# Reshaping a nanobody against ribosome-binding factor A

The surface covered by the binder comprised one face of a helix, the end of another helix and the neighbouring loops, and it mixed acidic, polar and hydrophobic side chains. It belonged to ribosome-binding factor A from a Gammaproteobacteria bacterium. Every structure and every effect on binding described here was predicted by computer, not measured.

Target sequence: MPKEYGRNRRVADVIQRELASLIQKYVQDAGSGLITISTIDVSPDLRNARIYVTCMGNQLAKETIINDLNELAGQFRHELAQTSTMRSVPKLDFRFDTALERANHLTSLIDSLHNEKKDGS

Starting nanobody sequence: QVQLQESGGGLVQAGGSLRLSCAASGSIGRILRMGWYRQAPGKEREFVAAITRRGITDYADSVKGRFTISRDNAKNTVYLQMNSLKPEDTAVYYCAVRILKGRLQEYWGQGTQVTVSS

Folding the sequences together gives this model.
Amino acid sequence: MPKEYGRNRRVADVIQRELASLIQKYVQDAGSGLITISTIDVSPDLRNARIYVTCMGNQLAKETIINDLNELAGQFRHELAQTSTMRSVPKLDFRFDTALERANHLTSLIDSLHNEKKDGS
Amino acid sequence: QVQLQESGGGLVQAGGSLRLSCAASGSIGRILRMGWYRQAPGKEREFVAAITRRGITDYADSVKGRFTISRDNAKNTVYLQMNSLKPEDTAVYYCAVRILKGRLQEYWGQGTQVTVSS
């Protein structure tokens, strides 16, 4: 695989590996159960990363868990900047990994592609 | 060291109201979420309500529409307004706070008794 086409995938792999231990460090035993990173989508400009997670055995509502993670996003970004070789760490945005969340994301992408033709009808 | 002081519990007739409060003090860092749990005799502790630093609320299904959680960030205090109380709401109510201080930590109060008589 060419390195140029895999660069955001390489950034995603680094974040996934390092962020998993940071989540364990900061969130362990906080009522969230086992949090697992499913996928990470890094934008082409490498400035934004969307982190999809699942939880098992959680006592807290999923929305509460996602709010906690997003409240910690700045702390995680700071930690990644301290320990990784990346020159710039993307902004982190956590979402729950559900079929509905993935379908909503796909629909938004499709709508943005068709938005320019809407005015002609 | 974080200390939580709960107040506002007591005895009330069914249909009545109570307001619980919980103040956090000490070496508290940044409080990310505050909430309430309850435990009736012979039952497991259960979630009641929580509110995040930014004001996002979450409630157990059994209390939705009857209980309202709020917080005063300047006083590090959380409130639980309990309306339309039922005998099944009888329990010890525990304050819980989630704090970032090096790591995410959770602290619990000693509990306040709420008794709802018929």

Residues were numbered sequentially along each chain, not by an antibody scheme. Each candidate was made from the best design so far, the current lead, and compared with it. The first lead was the starting nanobody, which could not be placed reliably on the target.

## 1. Position 32 in CDR1

The swap p.Leu32Phe was predicted to be neutral. Exchanging an aliphatic side chain for an aromatic ring left the binding mode unresolved, so there were no dependable contacts to compare. The starting design remained the current lead.

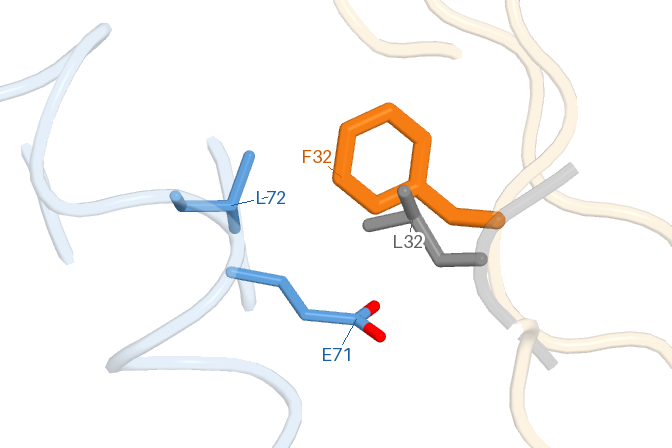
The p.Leu32Phe swap near target Glu71 and Leu72, with the old side chain in gray, the new one in orange and target residues in blue. These views use one predicted model apiece and draw its polar contacts as dashes; the text follows the consensus of the predictions, so the two can differ.

## 2. Position 100 in CDR3

With p.Leu100Phe, predicted binding was essentially unchanged. A larger hydrophobic group in this loop also failed to settle the nanobody into a definite orientation, and the swap was set aside.

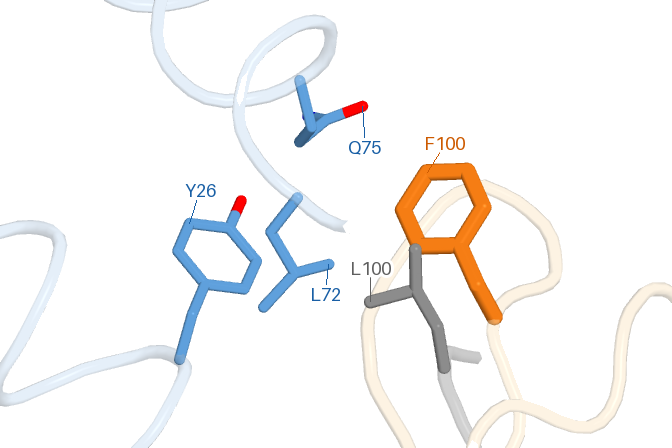
The p.Leu100Phe swap with target Tyr26, Leu72 and Gln75.

## 3. Position 32 in CDR1

The swap p.Leu32Ile was expected to enhance affinity. Where leucine had given no credible arrangement, isoleucine lay against Asp68 and Glu71 on the target helix. The two amino acids are isomers, so shape was the likely difference: isoleucine branches nearer the backbone, which may have suited the carbon portions of these acidic side chains. This candidate became the current lead.

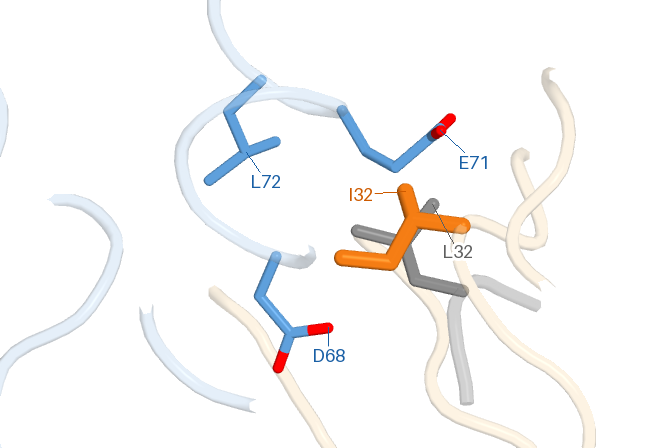
The p.Leu32Ile swap with target Asp68, Glu71 and Leu72.

## 4. Position 52 in CDR2

The p.Thr52Asp candidate was a poorer predicted binder. Threonine had rested against target Glu71 and hydrogen-bonded to it, whereas aspartate only grazed target Asn67. Replacing a hydrogen-bond donor with a negative charge beside a glutamate probably caused repulsion. The nanobody shifted, bringing its Phe47 onto target Gln59 and Leu60 but separating its Arg54 from target Glu71. Thr52 was retained.

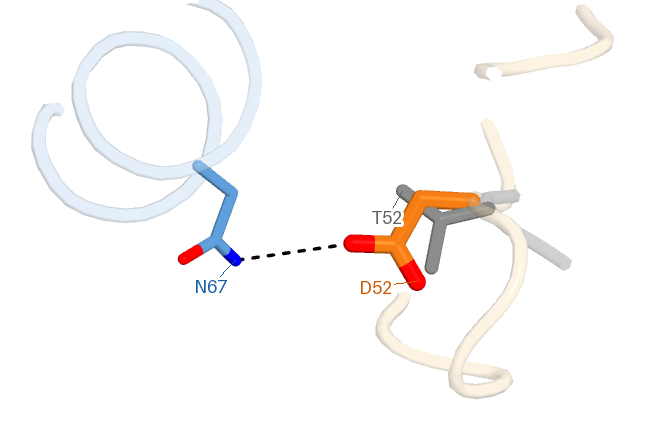
The p.Thr52Asp swap near target Asn67, with the old binder laid onto the new pose.

## 5. Position 32 in CDR1

Predicted binding was weaker after p.Ile32Val. Valine kept isoleucine's contact with target Glu71 but not the one with Asp68. The binder also moved, and its Leu104 lost a backbone hydrogen bond to target Tyr26. Since valine branches like isoleucine but is one carbon shorter, reach appeared to matter as well as shape. Ile32 stayed.

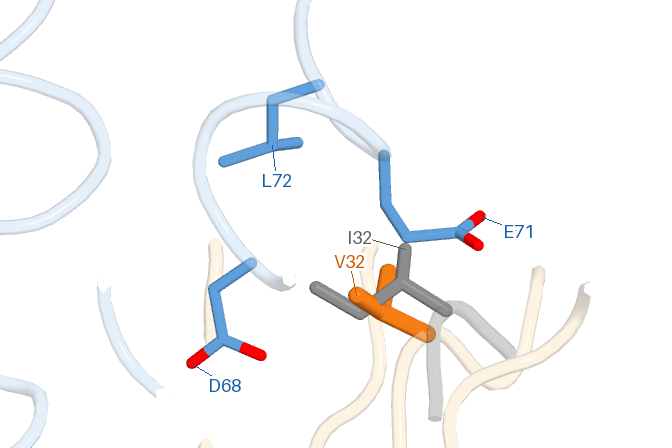
The p.Ile32Val swap with target Asp68, Glu71 and Leu72.

## 6. Positions 56 and 58 in CDR2

Together, p.Ile56Val and p.Asp58Asn were predicted to be beneficial. Binder residue 56 only brushed target Asn67 before and after. At position 58, aspartate had scarcely reached target Glu63 and Thr64, while asparagine sat against Glu63 and hydrogen-bonded to Thr64 and Asn67. A neutral amide plausibly suited this acidic neighbourhood better than a carboxylate, although the effects of the two swaps were not separated. Both entered the current lead.

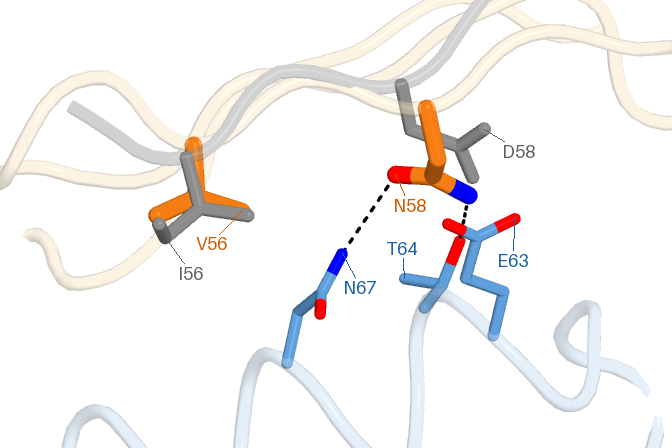
The p.Ile56Val and p.Asp58Asn swaps with target Glu63, Thr64 and Asn67.

## 7. Position 58 in CDR2

The swap p.Asn58Gly was expected to reduce affinity sharply. Glycine had no side chain to replace asparagine's contacts with target Glu63, Thr64 and Asn67, and the complex could no longer be modelled with confidence. The amide probably helped to locate CDR2, though glycine's flexibility may also have unsettled the backbone. Asn58 was kept.

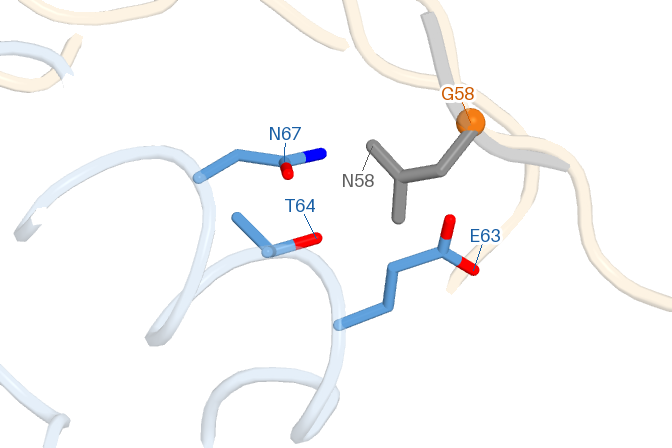
The p.Asn58Gly variant laid onto the earlier design's pose, with target Glu63, Thr64 and Asn67.

## 8. Position 30 in CDR1

For p.Arg30Leu, the predicted effect was about neutral. Arginine had hydrogen-bonded to target Gln75, and leucine made no consistent contact with the target. Meanwhile, binder Arg53 gained a salt bridge to target Glu71. Either the lost bond was worth little or the new one offset it. The current lead did not change.

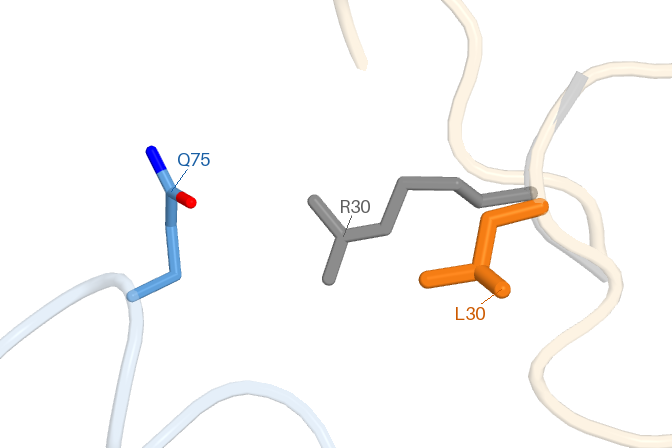
The p.Arg30Leu swap near target Gln75.

## 9. Positions 52 and 54 in CDR2

Combining p.Thr52Lys with p.Arg54Lys gave a much poorer predicted binder. Both original residues had engaged target Glu71, threonine by a hydrogen bond and arginine by a salt bridge. Binder Lys52 bonded to target Asn67 instead, and Lys54 found no lasting partner, although binder Arg53 picked up a salt bridge to Glu71. Positive charge alone thus seemed insufficient without suitable geometry. Neither swap could be blamed individually, and both were dropped.

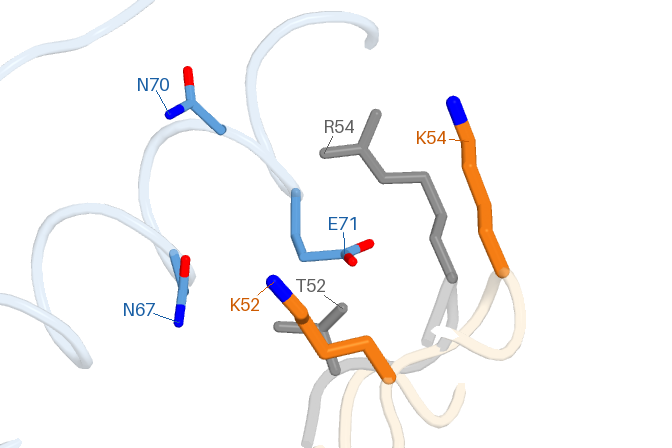
The p.Thr52Lys and p.Arg54Lys swaps with target Asn67, Asn70 and Glu71.

## 10. Positions 100 and 103 in CDR3

The pair p.Leu100Arg and p.Arg103Ser was predicted to be deleterious. Binder residue 100 left target Tyr26 for Leu72 and Gln75, hydrogen-bonding to the latter. Binder Ser103 still touched target Tyr26 but lacked the long arginine's bond to the Gln28 backbone. In CDR2, Thr52 and Arg54 also lost their hydrogen bond and salt bridge to target Glu71. These losses may have outweighed the new contacts, and the pair was not adopted.

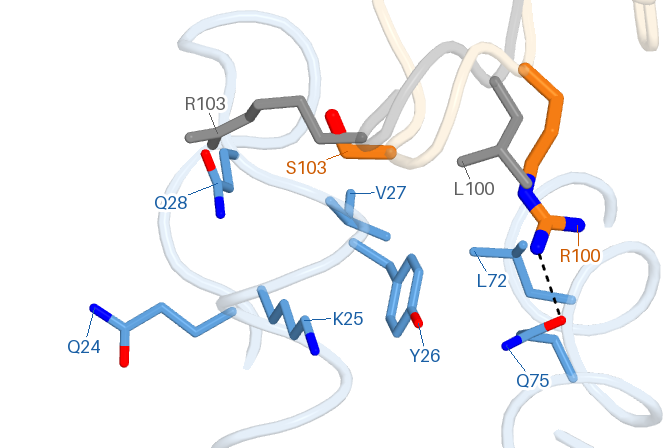
The p.Leu100Arg and p.Arg103Ser swaps with target Tyr26, Gln28, Leu72 and Gln75.

## 11. Position 106 in CDR3

Predicted binding was stronger with p.Glu106Leu. Glutamate had made only glancing contact with Leu60 in a target loop, whereas leucine nestled against it. A hydrophobic partner probably covered this side chain more favourably than a charged one could. Binder Leu104 also gained contact with target Asp68, while binder Asn58 lost its contact with target Glu63 and its bond to Thr64. The swap joined the current lead.

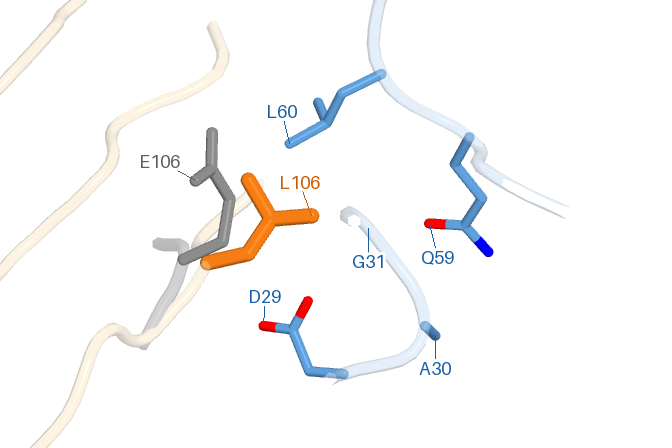
The p.Glu106Leu swap with target Ala30, Gln59 and Leu60.

## 12. Position 54 in CDR2 and position 103 in CDR3

Introducing p.Arg54Tyr and p.Arg103Leu was expected to reduce affinity greatly. Binder Arg54 had formed a salt bridge with target Glu71, and binder Arg103 had lain against target Tyr26 while hydrogen-bonding to the backbone of Lys25 and Gln28. Tyrosine lacks the charge for the first role, and leucine lacks the side-chain donors for the second. No trustworthy binding mode remained, but the pairing concealed which loss mattered more. Both arginines were retained.

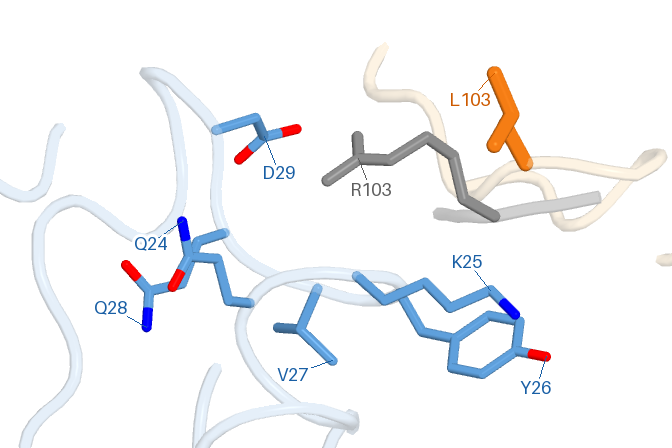
The p.Arg103Leu swap near target Lys25, Tyr26 and Gln28, with the variant laid onto the earlier design's pose.

## 13. Position 32 in CDR1

The swap p.Ile32Arg was predicted to be strongly deleterious. Although isoleucine's partners, target Asp68 and Glu71, were acidic, arginine formed no salt bridge with them and merely skimmed Glu71 and Leu72. Binder Arg33 did pair with target Glu71, but lost its bond to the Thr64 backbone. As the earlier swaps here had suggested, a close steric fit appeared to be the main requirement. Ile32 remained in the current lead.

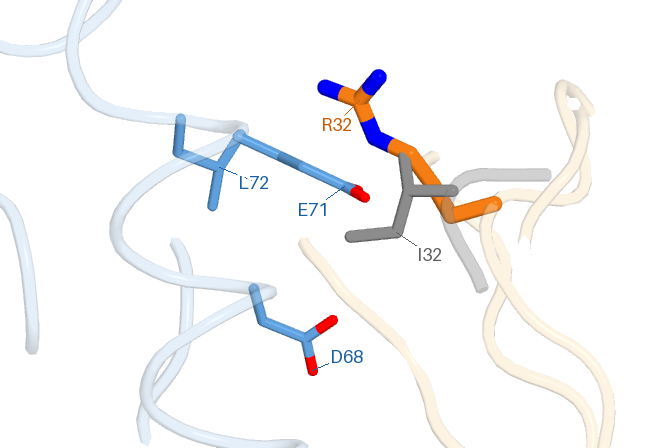
The p.Ile32Arg swap with target Asp68, Glu71 and Leu72.

## 14. Position 104 in CDR3

With p.Leu104Trp, predicted binding was far weaker. Leucine had sat among target Val27, Asp68 and Leu72 while its backbone hydrogen-bonded to that of target Tyr26. With tryptophan, the nanobody's placement became uncertain. The rigid indole was probably too large for this space between loop and helix, and the swap was discarded.

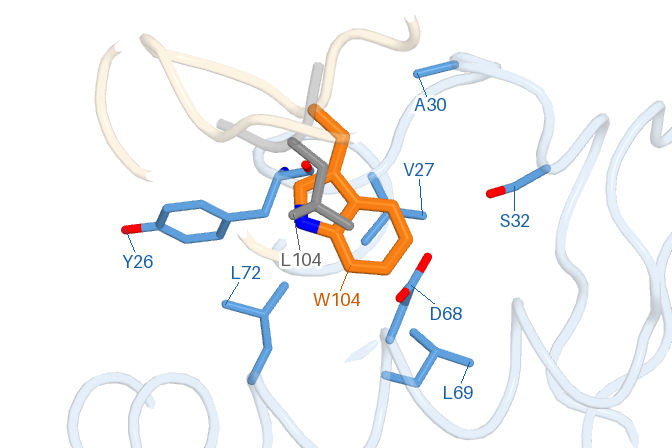
The p.Leu104Trp swap with target Tyr26, Val27, Asp68 and Leu72.

## 15. Position 33 in CDR1

The p.Arg33Ser candidate was a better predicted binder. Arginine had formed a salt bridge with target Asp68, touched Thr64 and bonded to its backbone; serine simply hydrogen-bonded to Asp68. Nearby, binder Ile32 gained contact with target Leu72, binder Ala50 met target Thr64, and binder Arg54 bonded to the backbone of target Asn70. The smaller side chain may have let these neighbours settle against the helix, compensating for the salt bridge and other lost contacts. This became the current lead.

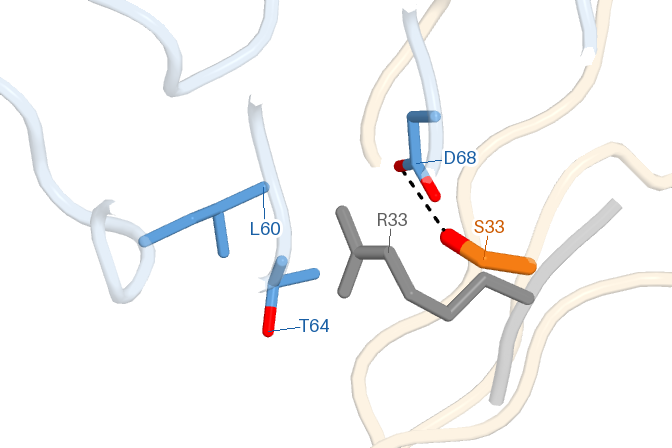
The p.Arg33Ser swap with target Leu60, Thr64 and Asp68.

## 16. Position 56 in CDR2

Predicted affinity changed little with p.Val56Pro. Valine had leaned on target Asn67, which proline touched only lightly. Binder Thr52 traded its hydrogen bond to target Glu71 for one to Asp68, and binder Arg30 gained a salt bridge to Glu71. Gains and losses apparently balanced, and Val56 was kept.

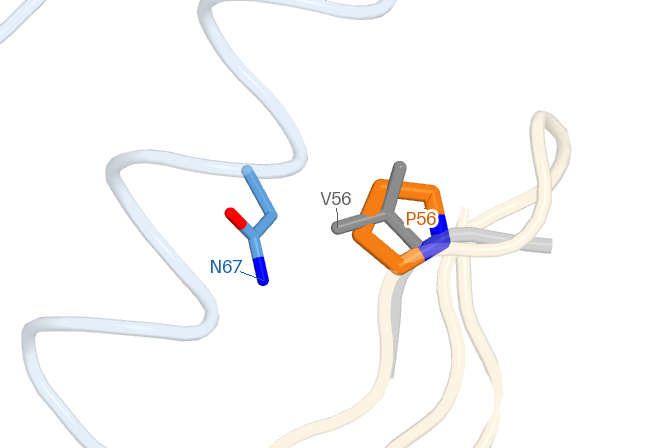
The p.Val56Pro swap near target Asn67.

## 17. Positions 50 and 52 in CDR2

The combination of p.Ala50Leu and p.Thr52Ser was expected to reduce affinity. Leucine extended alanine's contact with target Thr64 to Glu63 and Asn67. Serine preserved threonine's hydrogen bond to target Glu71 but not its contact with Asn67. Elsewhere, binder Ile32 lost target Leu72, and binder Arg54 lost hydrogen bonds to target Asn70 and Glu71. Added bulk at position 50 or the missing methyl group at position 52 could have disturbed the fit. Neither swap was carried forward.

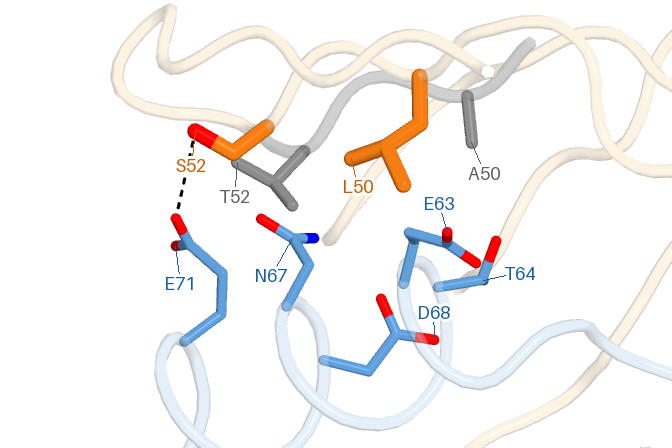
The p.Ala50Leu and p.Thr52Ser swaps with target Glu63, Thr64, Asn67 and Glu71.

## What the target favoured

The best design overall was candidate 15, which carried p.Leu32Ile, p.Arg33Ser, p.Ile56Val, p.Asp58Asn and p.Glu106Leu. It was a far better predicted binder than the starting nanobody, and its interface was modelled with confidence.

Final nanobody sequence: QVQLQESGGGLVQAGGSLRLSCAASGSIGRIISMGWYRQAPGKEREFVAAITRRGVTNYADSVKGRFTISRDNAKNTVYLQMNSLKPEDTAVYYCAVRILKGRLQLYWGQGTQVTVSS

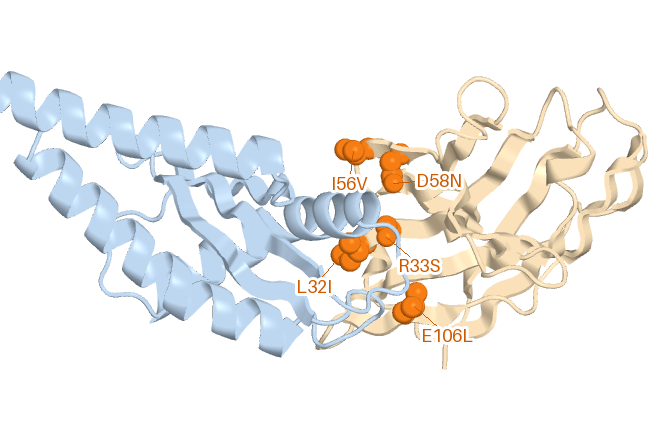
The whole final complex, with the target in pale blue, the binder in pale orange and side chains that differ from the start as orange spheres.

Along the target helix, the predictions favoured close-fitting side chains and well-placed hydrogen-bond donors. Binder position 32 called for isoleucine, lying across target Asp68, Glu71 and Leu72, and position 33 did better with a small serine than with arginine beside target Asp68. Binder Thr52 and Arg54 held target Glu71, while the neutral amide of binder Asn58 bonded to target Thr64 and Asn67. Binder Arg98, which was never varied, linked target Asp68 to the loop at Ala30 and Ser32.

Around the target loops, the predictions favoured medium-sized aliphatic residues. Binder Leu104 met target Val27 and Ala30 and paired its backbone with that of Tyr26, which binder Arg103 also touched. Binder Leu106 covered target Ala30 and Leu60, with framework Tyr37 and Trp108 also meeting Leu60.

The predictions argued against acidic residues at binder positions 52 and 106, glycine at 58, tryptophan at 104, and leucine, phenylalanine, valine or arginine at 32. They also suggested caution in replacing binder Ala50, Arg54, Leu100 or Arg103, although the unfavourable swaps there were made only in pairs. Positions 30 and 56 appeared more tolerant. Even on this acidic surface, fit seemed to count for more than added positive charge.